Scientist: The target is a copper chaperone from Chloroflexota: MQKTFTIPTISCNHCLMSIKRELKFVDGVDYIDGHVEAKTVLVSYTSDAALDQARAALAEAGYAPTN

The starting nanobody, numbered sequentially rather than by an antibody scheme, is: QVQLVESGGGSVQAGGSLRLSCAASGNTDKIYKYGWFRQAPGKEREGVAALRVLSGSTYYADSVKGRFTVSLDNAKNTVYLQMNSLKPEDTALYYCAARRRYTLESYLSPSGYNYWGQGTQVTVSA

Folding the sequences together gives this model.
């Protein structure tokens, strides 16, 4: 299953690298791709619970998704 | 597996200082957070201080703010608790704890941690 997160606080490639690092700590979620100008990150996920944990981890890191 | 070994406990007079150390070994590459907890006889284990590894953010119980400081030496995988202005009510068995993967649990909640040390005793006399 795949999800595109919209993350308004993305401003550069370092933001994407930070997001990728955060997602490595979340079981059942994998970073696929990111786009600085669109402020989006594509992930794959194994369950709705895993996706919820990814949102929470990203929010805590300052990268809260709007969706 | 993660192993945690605390050291630095002892007896001091009120107003004194101690520094606790917690050496982490094993699969430490995905430790998300460290916490310091304490338990006095007849009381529940309570969160004292915690540290988020990726950002370095720190969290403290209100009873220790301004007196205790948690820090991490990432190169040594060692967490410290600097305890200043110690009071008799700080007397307890102090535990180091760690969590390898992200969880929604509070940084100061014991349920947010799945690895625990054996504890080191801190005794503060009046």
């Amino acid at each position: 299953m795949q999800k595109t997160f919209t993350i308004p606080t993305i401003s550069c490639n370092h933001c994407l690298m930070s997001i990728k690092r955060e997602l490595k700590f979340v079981d059942g979620v994998d970073y696929i791709d990111g786009h600085v100008e669109a402020k989006t990150v594509l992930v794959s996920y194994t369950s709705d619970a895993a996706l919820d944990q990814a949102r929470a981890a990203l929010a805590e890191a300052g990268y809260a998704p709007t969706n | 597996q993660v192993q945690l070994v605390e050291s630095g406990g002892g007896s001091v007079q009120a107003g004194g200082s101690l520094r606790l150390s917690c050496a982490a070994s094993g699969n430490t590459d995905k430790i998300y957070k460290y916490g310091w907890f304490r338990q006095a006889p007849g009381k529940e284990r309570e969160g004292v201080a915690a540290l988020r590894v990726l950002s370095g953010s720190t969290y403290y119980a209100d009873s220790v703010k301004g007196r205790f400081t948690v820090s991490l030496d990432n190169a040594k995988n060692t967490v410290y608790l600097q305890m200043n202005s110690l009071k008799p009510e700080d007397t307890a068995l102090y535990y180091c704890a760690a969590r390898r993967r992200y969880t929604l649990e509070s940084y100061l909640s014991p349920s947010g941690y799945n690895y625990w040390g054996q504890g080191t005793q801190v005794t503060v006399s009046a």

Colleague: All structures and effects here come from a prediction model, and real binding may differ.

Scientist: Take the binder mutation R100→T, in CDR3. I claim the mutant and the starting design are predicted to bind about equally. True or false?

Colleague: False; the mutant is predicted to bind better and becomes the best design so far. Arginine and threonine both only graze the target's F25, so the direct contacts don't explain the gain. A shorter, uncharged side chain may help the loop settle.

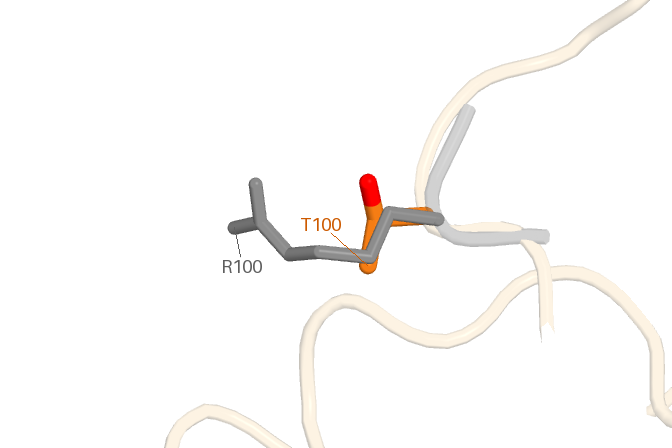
R100→T, with no target residue near enough to draw; close-ups show old side chains in gray, new ones in orange and target residues in blue. The close-ups each come from a single predicted structure, whose polar contacts are dashed; some don't hold up in repeat predictions, and the text doesn't count them.

Scientist: Would you expect Y32→L/T100→P/T103→N to bind less well than the best design so far?

Colleague: Yes, far weaker binding is expected, with no reliable placement on the target. The binder's Y32, in CDR1, rests against the target's helical F25, while T100 and T103 in CDR3 only brush F25 and Q53. Leucine removes an aromatic contact and proline restricts the backbone, but their effects can't be separated.

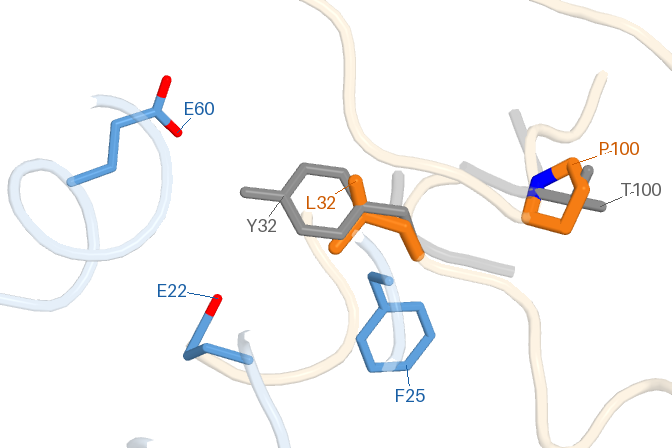
Y32→L and T100→P beside the target's E22, F25 and E60.

Scientist: Is Y107→R, in CDR3, predicted to bind more tightly?

Colleague: No; predicted binding is weaker. The tyrosine lies against the target's helical E60 and hydrogen-bonds to it. Arginine forms a salt bridge instead, but that packing goes, as does the contact between the binder's L104 and the target's Q53. An exposed charge pair apparently doesn't make up for the ring's fit.

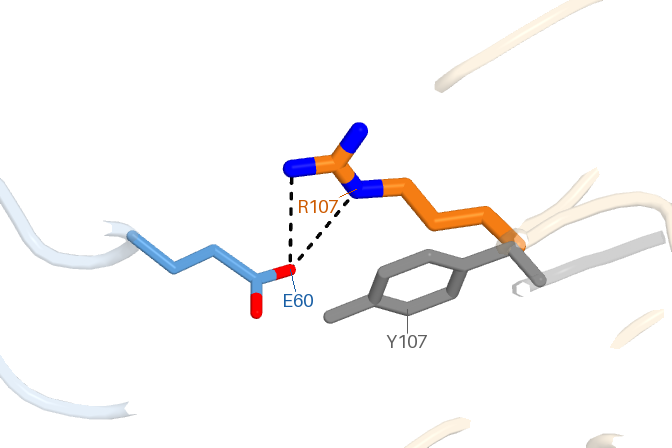
Y107→R beside the target's E60.

Scientist: I claim R101→K, also in CDR3, leaves predicted binding about the same. True or false?

Colleague: True, about the same, and the best design so far keeps its arginine. Both side chains lie along D27, in a target loop, and form a salt bridge with it. Either long, positively charged residue seems able to serve that aspartate.

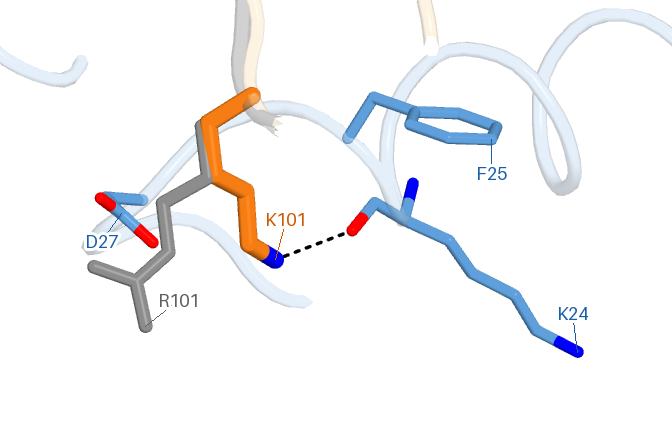
R101→K with the target's K24, F25 and D27.

Scientist: Is weaker binding predicted for L54→I, in CDR2?

Colleague: Yes, weaker binding is predicted. Isoleucine touches the same helical target residues as leucine: R21, E22 and F25. However, the binder's Y102 loses its packing with the target's V26, Q53 and E60. Branching closer to the backbone may shift how the whole binder sits.

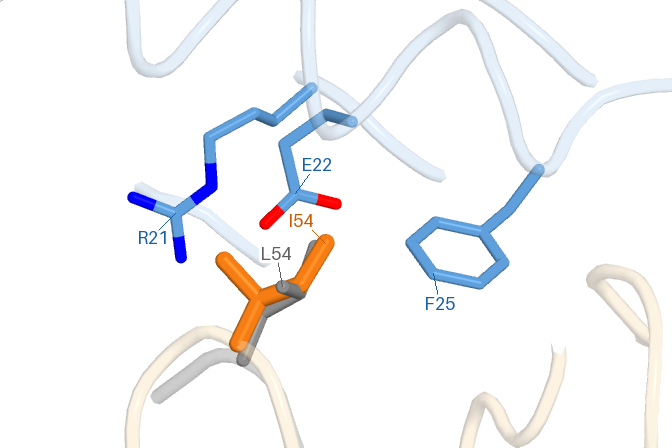
L54→I against the target's R21, E22 and F25.

Scientist: Does L54→D/T100→M/Y102→L tighten predicted binding?

Colleague: No; it is predicted to be much weaker, and the model can't dock it confidently. The binder's Y102, in CDR3, makes a backbone-to-backbone hydrogen bond with the target's F25, nestles among V26, Q53, A56, A57 and E60, and hydrogen-bonds to E60. Leucine lacks its ring and hydroxyl, and aspartate at 54 would face the like-charged E22. Either could hurt, and methionine's share is unknown.

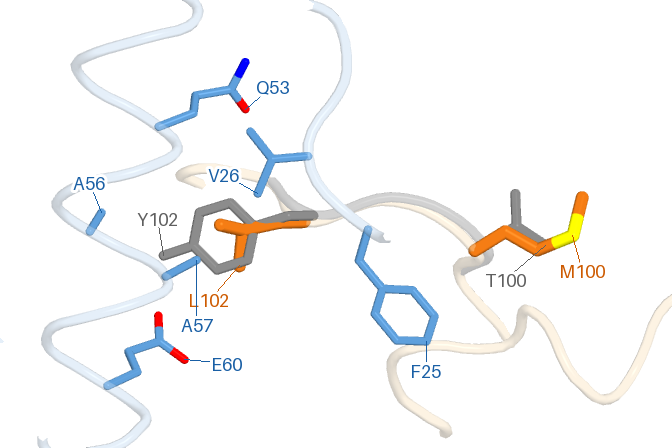
Y102→L and T100→M laid onto the earlier design's pose, with the target's F25, V26, Q53, A56, A57 and E60.

Scientist: My claim is that I31→W/Y32→N/R101→K and the best design so far bind about equally in the model. True or false?

Colleague: False; the mutant is predicted to bind far worse, with no dependable pose. Lysine at 101 is tolerated alone, so suspicion falls on CDR1. Tryptophan adds bulk where I31 just skims the target's F25, and asparagine removes the ring that Y32 sets against it.

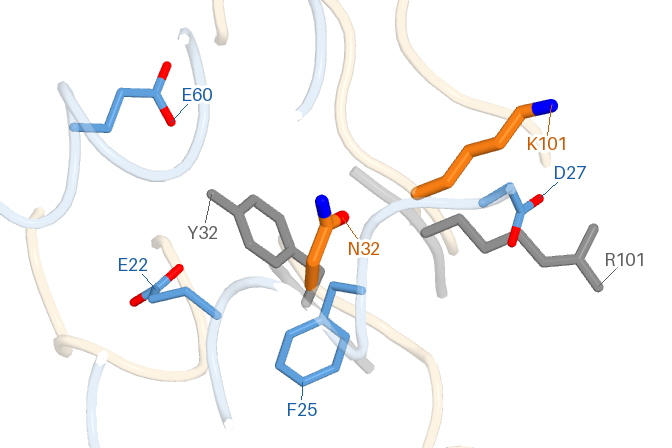
R101→K and Y32→N with the target's E22, F25, D27 and E60.

Scientist: Should we expect Y32→D/L104→T/Y107→N to bind less well?

Colleague: Yes, a large loss is expected, and the binder's position becomes uncertain. The original side chains cover the target's F25, Q53 and E60, respectively. All the replacements are smaller and more polar, so the loss may reflect packing stripped from several places at once.

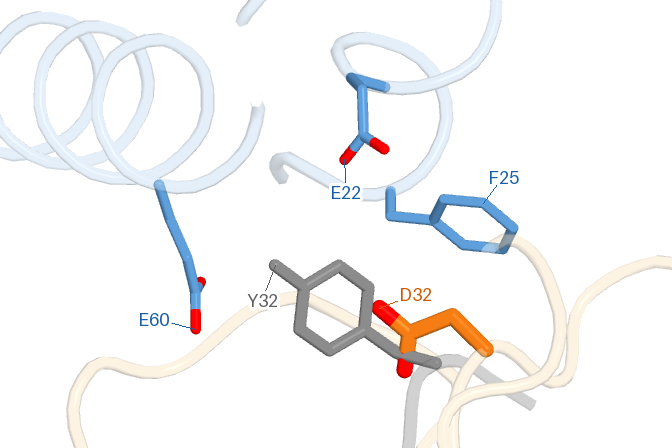
Y32→D near the target's E22, F25 and E60.

Scientist: Does L54→K/Y107→F bind the target more tightly in the prediction?

Colleague: No; predicted binding is far weaker, without a convincing complex. Lysine puts a charge where leucine meets the target's F25 and the positive R21, while phenylalanine lacks the hydroxyl that Y107 offers to E60. Neither mutation can be singled out.

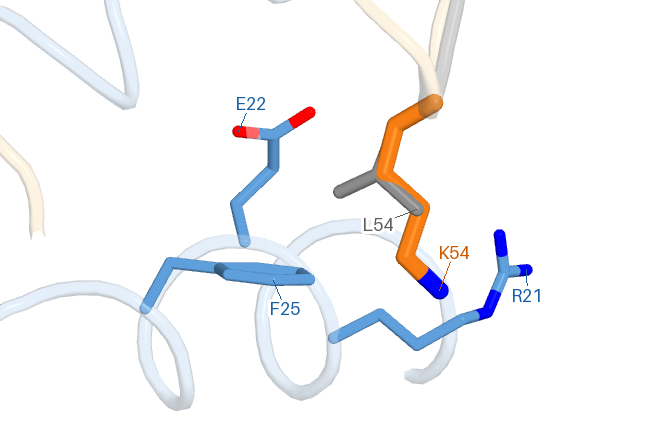
L54→K laid onto the earlier design's pose, with the target's R21, E22 and F25.

Scientist: Suppose I say D29→K/L54→F/Y102→F makes little difference to predicted binding. True or false?

Colleague: False; it is predicted to bind much worse and finds no clear binding position. The charge reverses at 29, a CDR1 position on the fringe of the target's F25. Position 54 gains a bulky ring, and 102 loses the hydroxyl suited to bonding with the target's E60. Any of these might contribute.

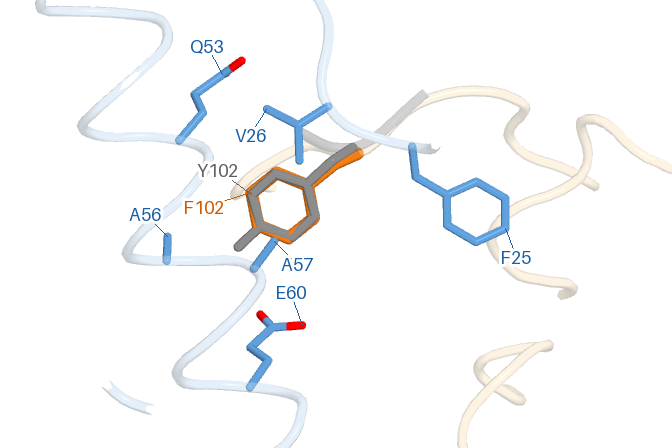
Y102→F among the target's F25, V26, Q53, A56, A57 and E60.

Scientist: Is Y102→N alone expected to bind less well?

Colleague: Yes, far weaker binding is expected, and no trustworthy pose remains. Asparagine can form hydrogen bonds, but it is too short to span the surface from the target's V26 to A57 and E60. Since this mutation stands alone, it points to the tyrosine side chain as an anchor.

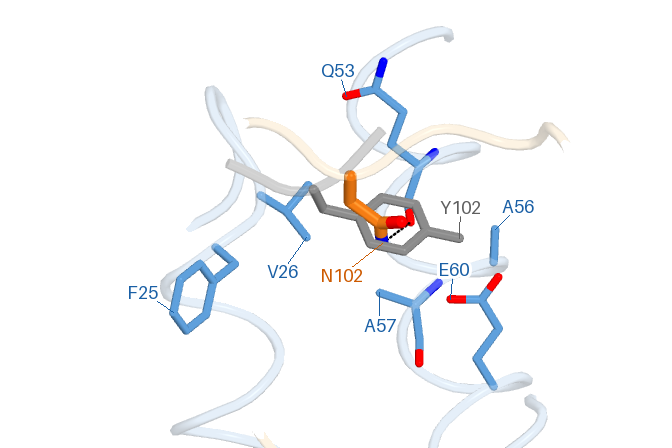
Y102→N among the target's F25, V26, Q53, A56, A57 and E60.

Scientist: Is Y32→R/L54→F/T100→I predicted to bind more tightly?

Colleague: No; it is predicted to be far weaker, with the docking unresolved. All three binder positions border the target's F25. A charge at 32 and larger side chains at 54 and 100 could spoil the fit around that ring, though their individual effects are unknown.

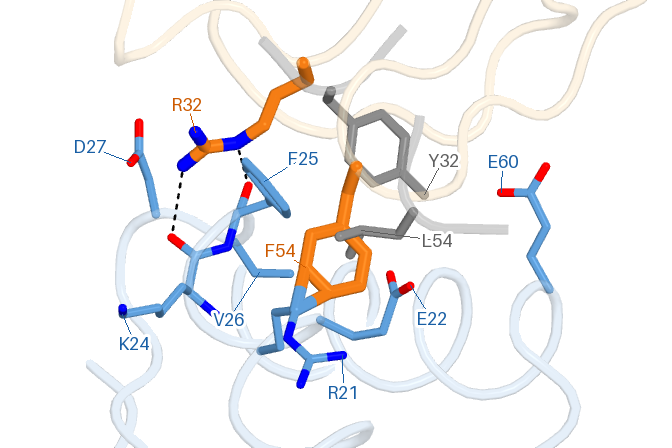
Y32→R and L54→F with the target's R21, E22, K24, F25, V26, D27 and E60.

Scientist: I claim L54→Y/R101→L roughly matches the best design so far in predicted binding. True or false?

Colleague: False; predicted binding is much worse, and the model settles on no firm arrangement. Leucine at 101 cannot form the salt bridge with the target's D27, and tyrosine may be too large for the spot beside R21, E22 and F25.

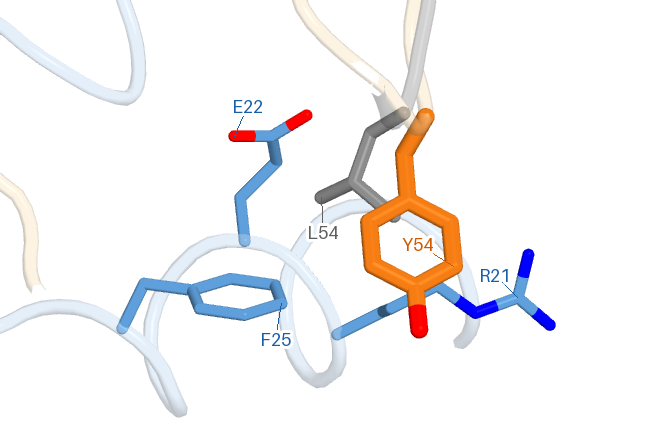
L54→Y against the target's R21, E22 and F25.

Scientist: Would you expect R101→K/T103→S to bind less well?

Colleague: No, comparable binding is expected, and neither mutation is kept. Lysine retains the salt bridge with the target's D27, and here also touches F25 and hydrogen-bonds to the K24 backbone. Serine gives up threonine's faint contact with Q53, and the binder's Y102 slips off V26. Those contacts seem either minor or compensated.

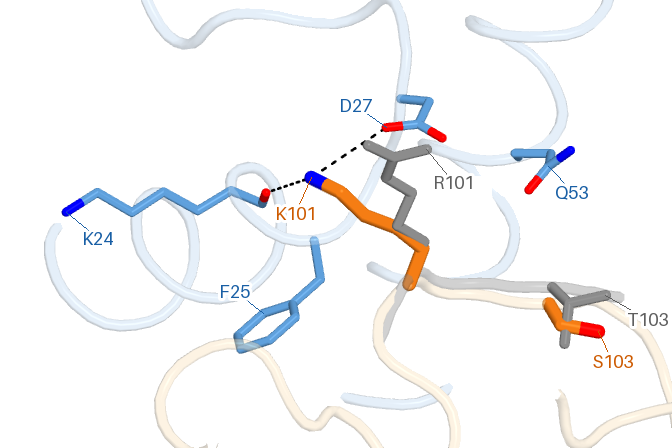
R101→K and T103→S with the target's K24, F25, D27 and Q53.

Scientist: Does Y32→F/E105→L bind more tightly in the model?

Colleague: Yes, it is predicted to bind more tightly and becomes the best design so far. Phenylalanine keeps an aromatic ring against the target's F25, so the hydroxyl appears dispensable. Position 105, in CDR3, has no lasting target contact as either residue. Shedding a negative charge might help with a partner bearing E22, D27 and E60, but the contacts don't show which mutation matters.

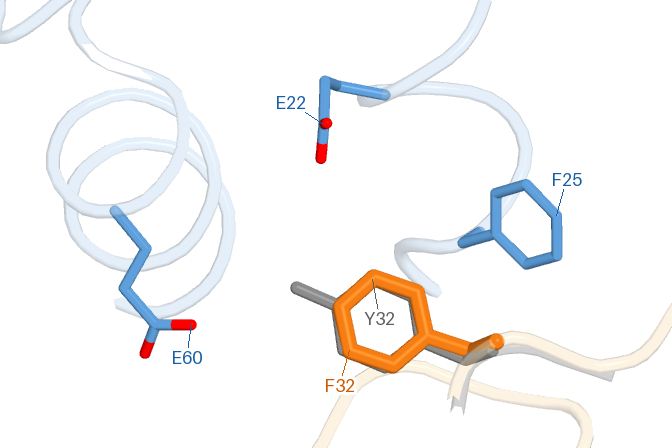
Y32→F beside the target's E22, F25 and E60.

Scientist: I claim R101→K/L104→T is predicted to bind about as well as that design. True or false?

Colleague: False; it is predicted to bind worse. In the best design so far, R101 also touches the target's F25 and hydrogen-bonds to the K24 backbone, whereas this lysine holds only D27. Threonine at 104 trades leucine's packing against Q53 for a glancing contact with A56. Either loss could account for the drop.

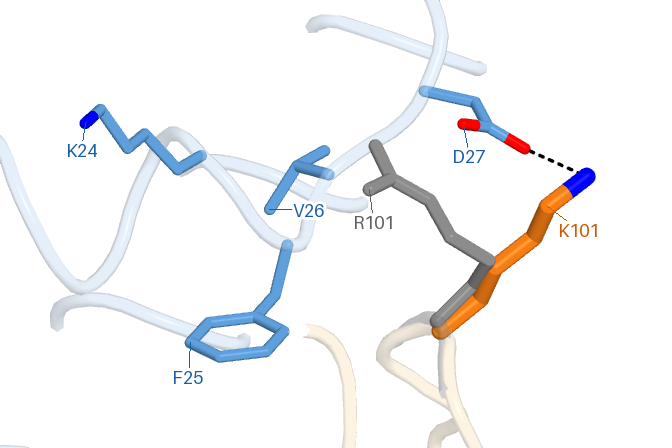
R101→K with the target's K24, F25, V26 and D27.

Scientist: Is weaker binding predicted for D29→E/Y102→L?

Colleague: Yes, much weaker binding is predicted, with no credible pose. The change at 29 preserves the charge at the interface's edge. Losing the tyrosine's broad contact with the target's helix around A56, A57 and E60 is the likelier cause, in line with Y102→N, though it isn't isolated here.

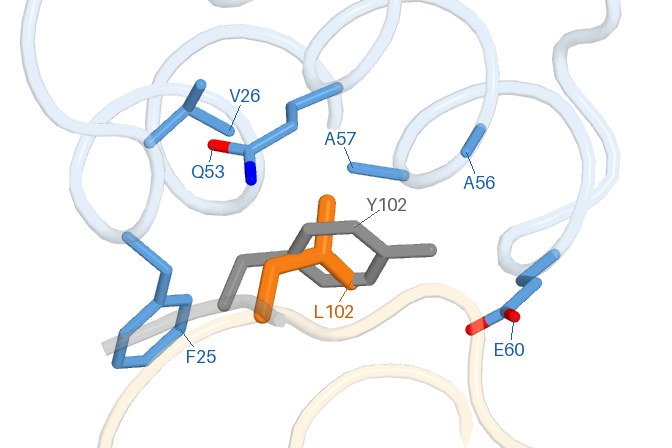
Y102→L among the target's F25, V26, Q53, A56, A57 and E60.

Scientist: Is R101→G predicted to bind more tightly?

Colleague: No; predicted binding is far weaker. Glycine loses the salt bridge to the target's D27 and the hydrogen bond to K24, and merely grazes F25. The binder's Y102 also leaves V26 and Q53, and its R52, in CDR2, loses a hydrogen bond to the target's A57 backbone. A long, basic side chain at 101 seems to steady the wider interface.

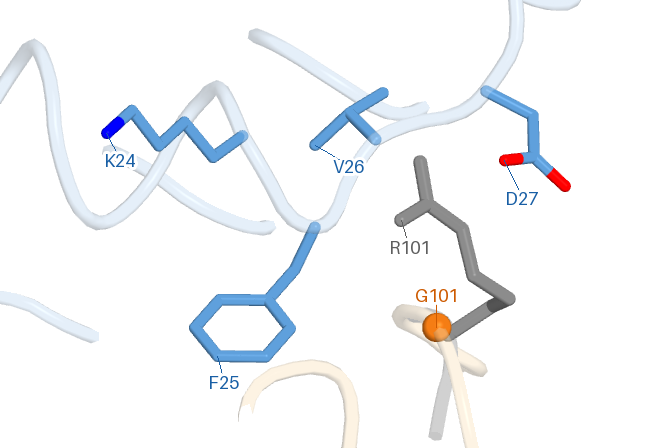
R101→G with the target's K24, F25, V26 and D27.

Scientist: I claim S55→T/R101→K/L104→T and the best design so far are predicted to bind about equally. True or false?

Colleague: False; the mutant is predicted to bind better, and all three mutations are kept. Serine at 55, in CDR2, has no stable contact, but threonine, with its extra methyl, reaches the target's helical A61. K101 preserves arginine's contacts with K24, F25 and D27, while T104 only skims Q53 and A56, and Y102 leaves V26. The other two mutations fare worse on this same design without S55→T, so the gain points to that threonine.

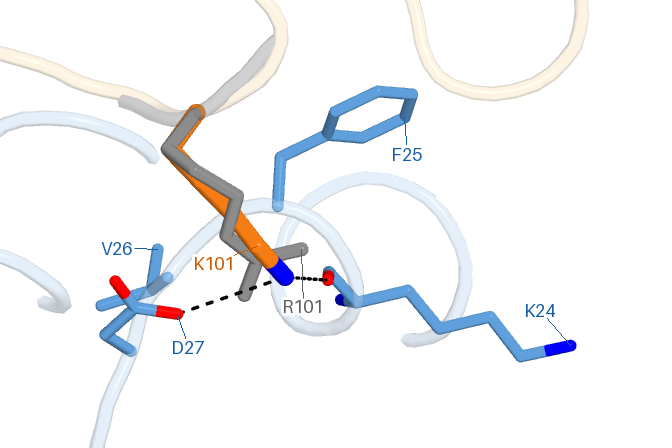
R101→K with the target's K24, F25, V26 and D27.

Scientist: Which design is best overall?

Colleague: That one, which carries Y32→F/S55→T/R100→T/R101→K/L104→T/E105→L. It is predicted to bind far better than the starting design, with a confidently modelled interface.

Its sequence is: QVQLVESGGGSVQAGGSLRLSCAASGNTDKIFKYGWFRQAPGKEREGVAALRVLTGSTYYADSVKGRFTVSLDNAKNTVYLQMNSLKPEDTALYYCAARTKYTTLSYLSPSGYNYWGQGTQVTVSA

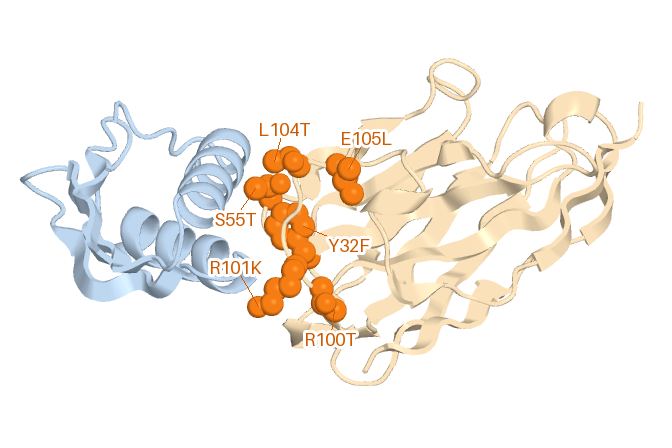
The whole final complex, with the target in pale blue, the binder in pale orange and side chains that differ from the start as orange spheres.

Scientist: So what does this target want from a binder?

Colleague: The predictions favor a snug hydrophobic surround for the target's F25, with an aromatic ring at binder position 32 and leucine at 54. They favor tyrosine at 102, bonding to the F25 backbone and lying along the helix from Q53 to E60, and another at 107 against E60. The target's acids call for positive partners: arginine or lysine at 101 for D27, and R52, never varied here, for E22 and E60. At the edges, threonine is favored at 55, against A61, and over arginine at 100.

The predictions argue against shrinking Y102, removing the basic side chain at 101, swapping Y107 for arginine, or even changing L54 to isoleucine. Non-aromatic residues at 32 and charged or aromatic ones at 54 also look unfavorable, although that evidence comes only from mutants with several changes.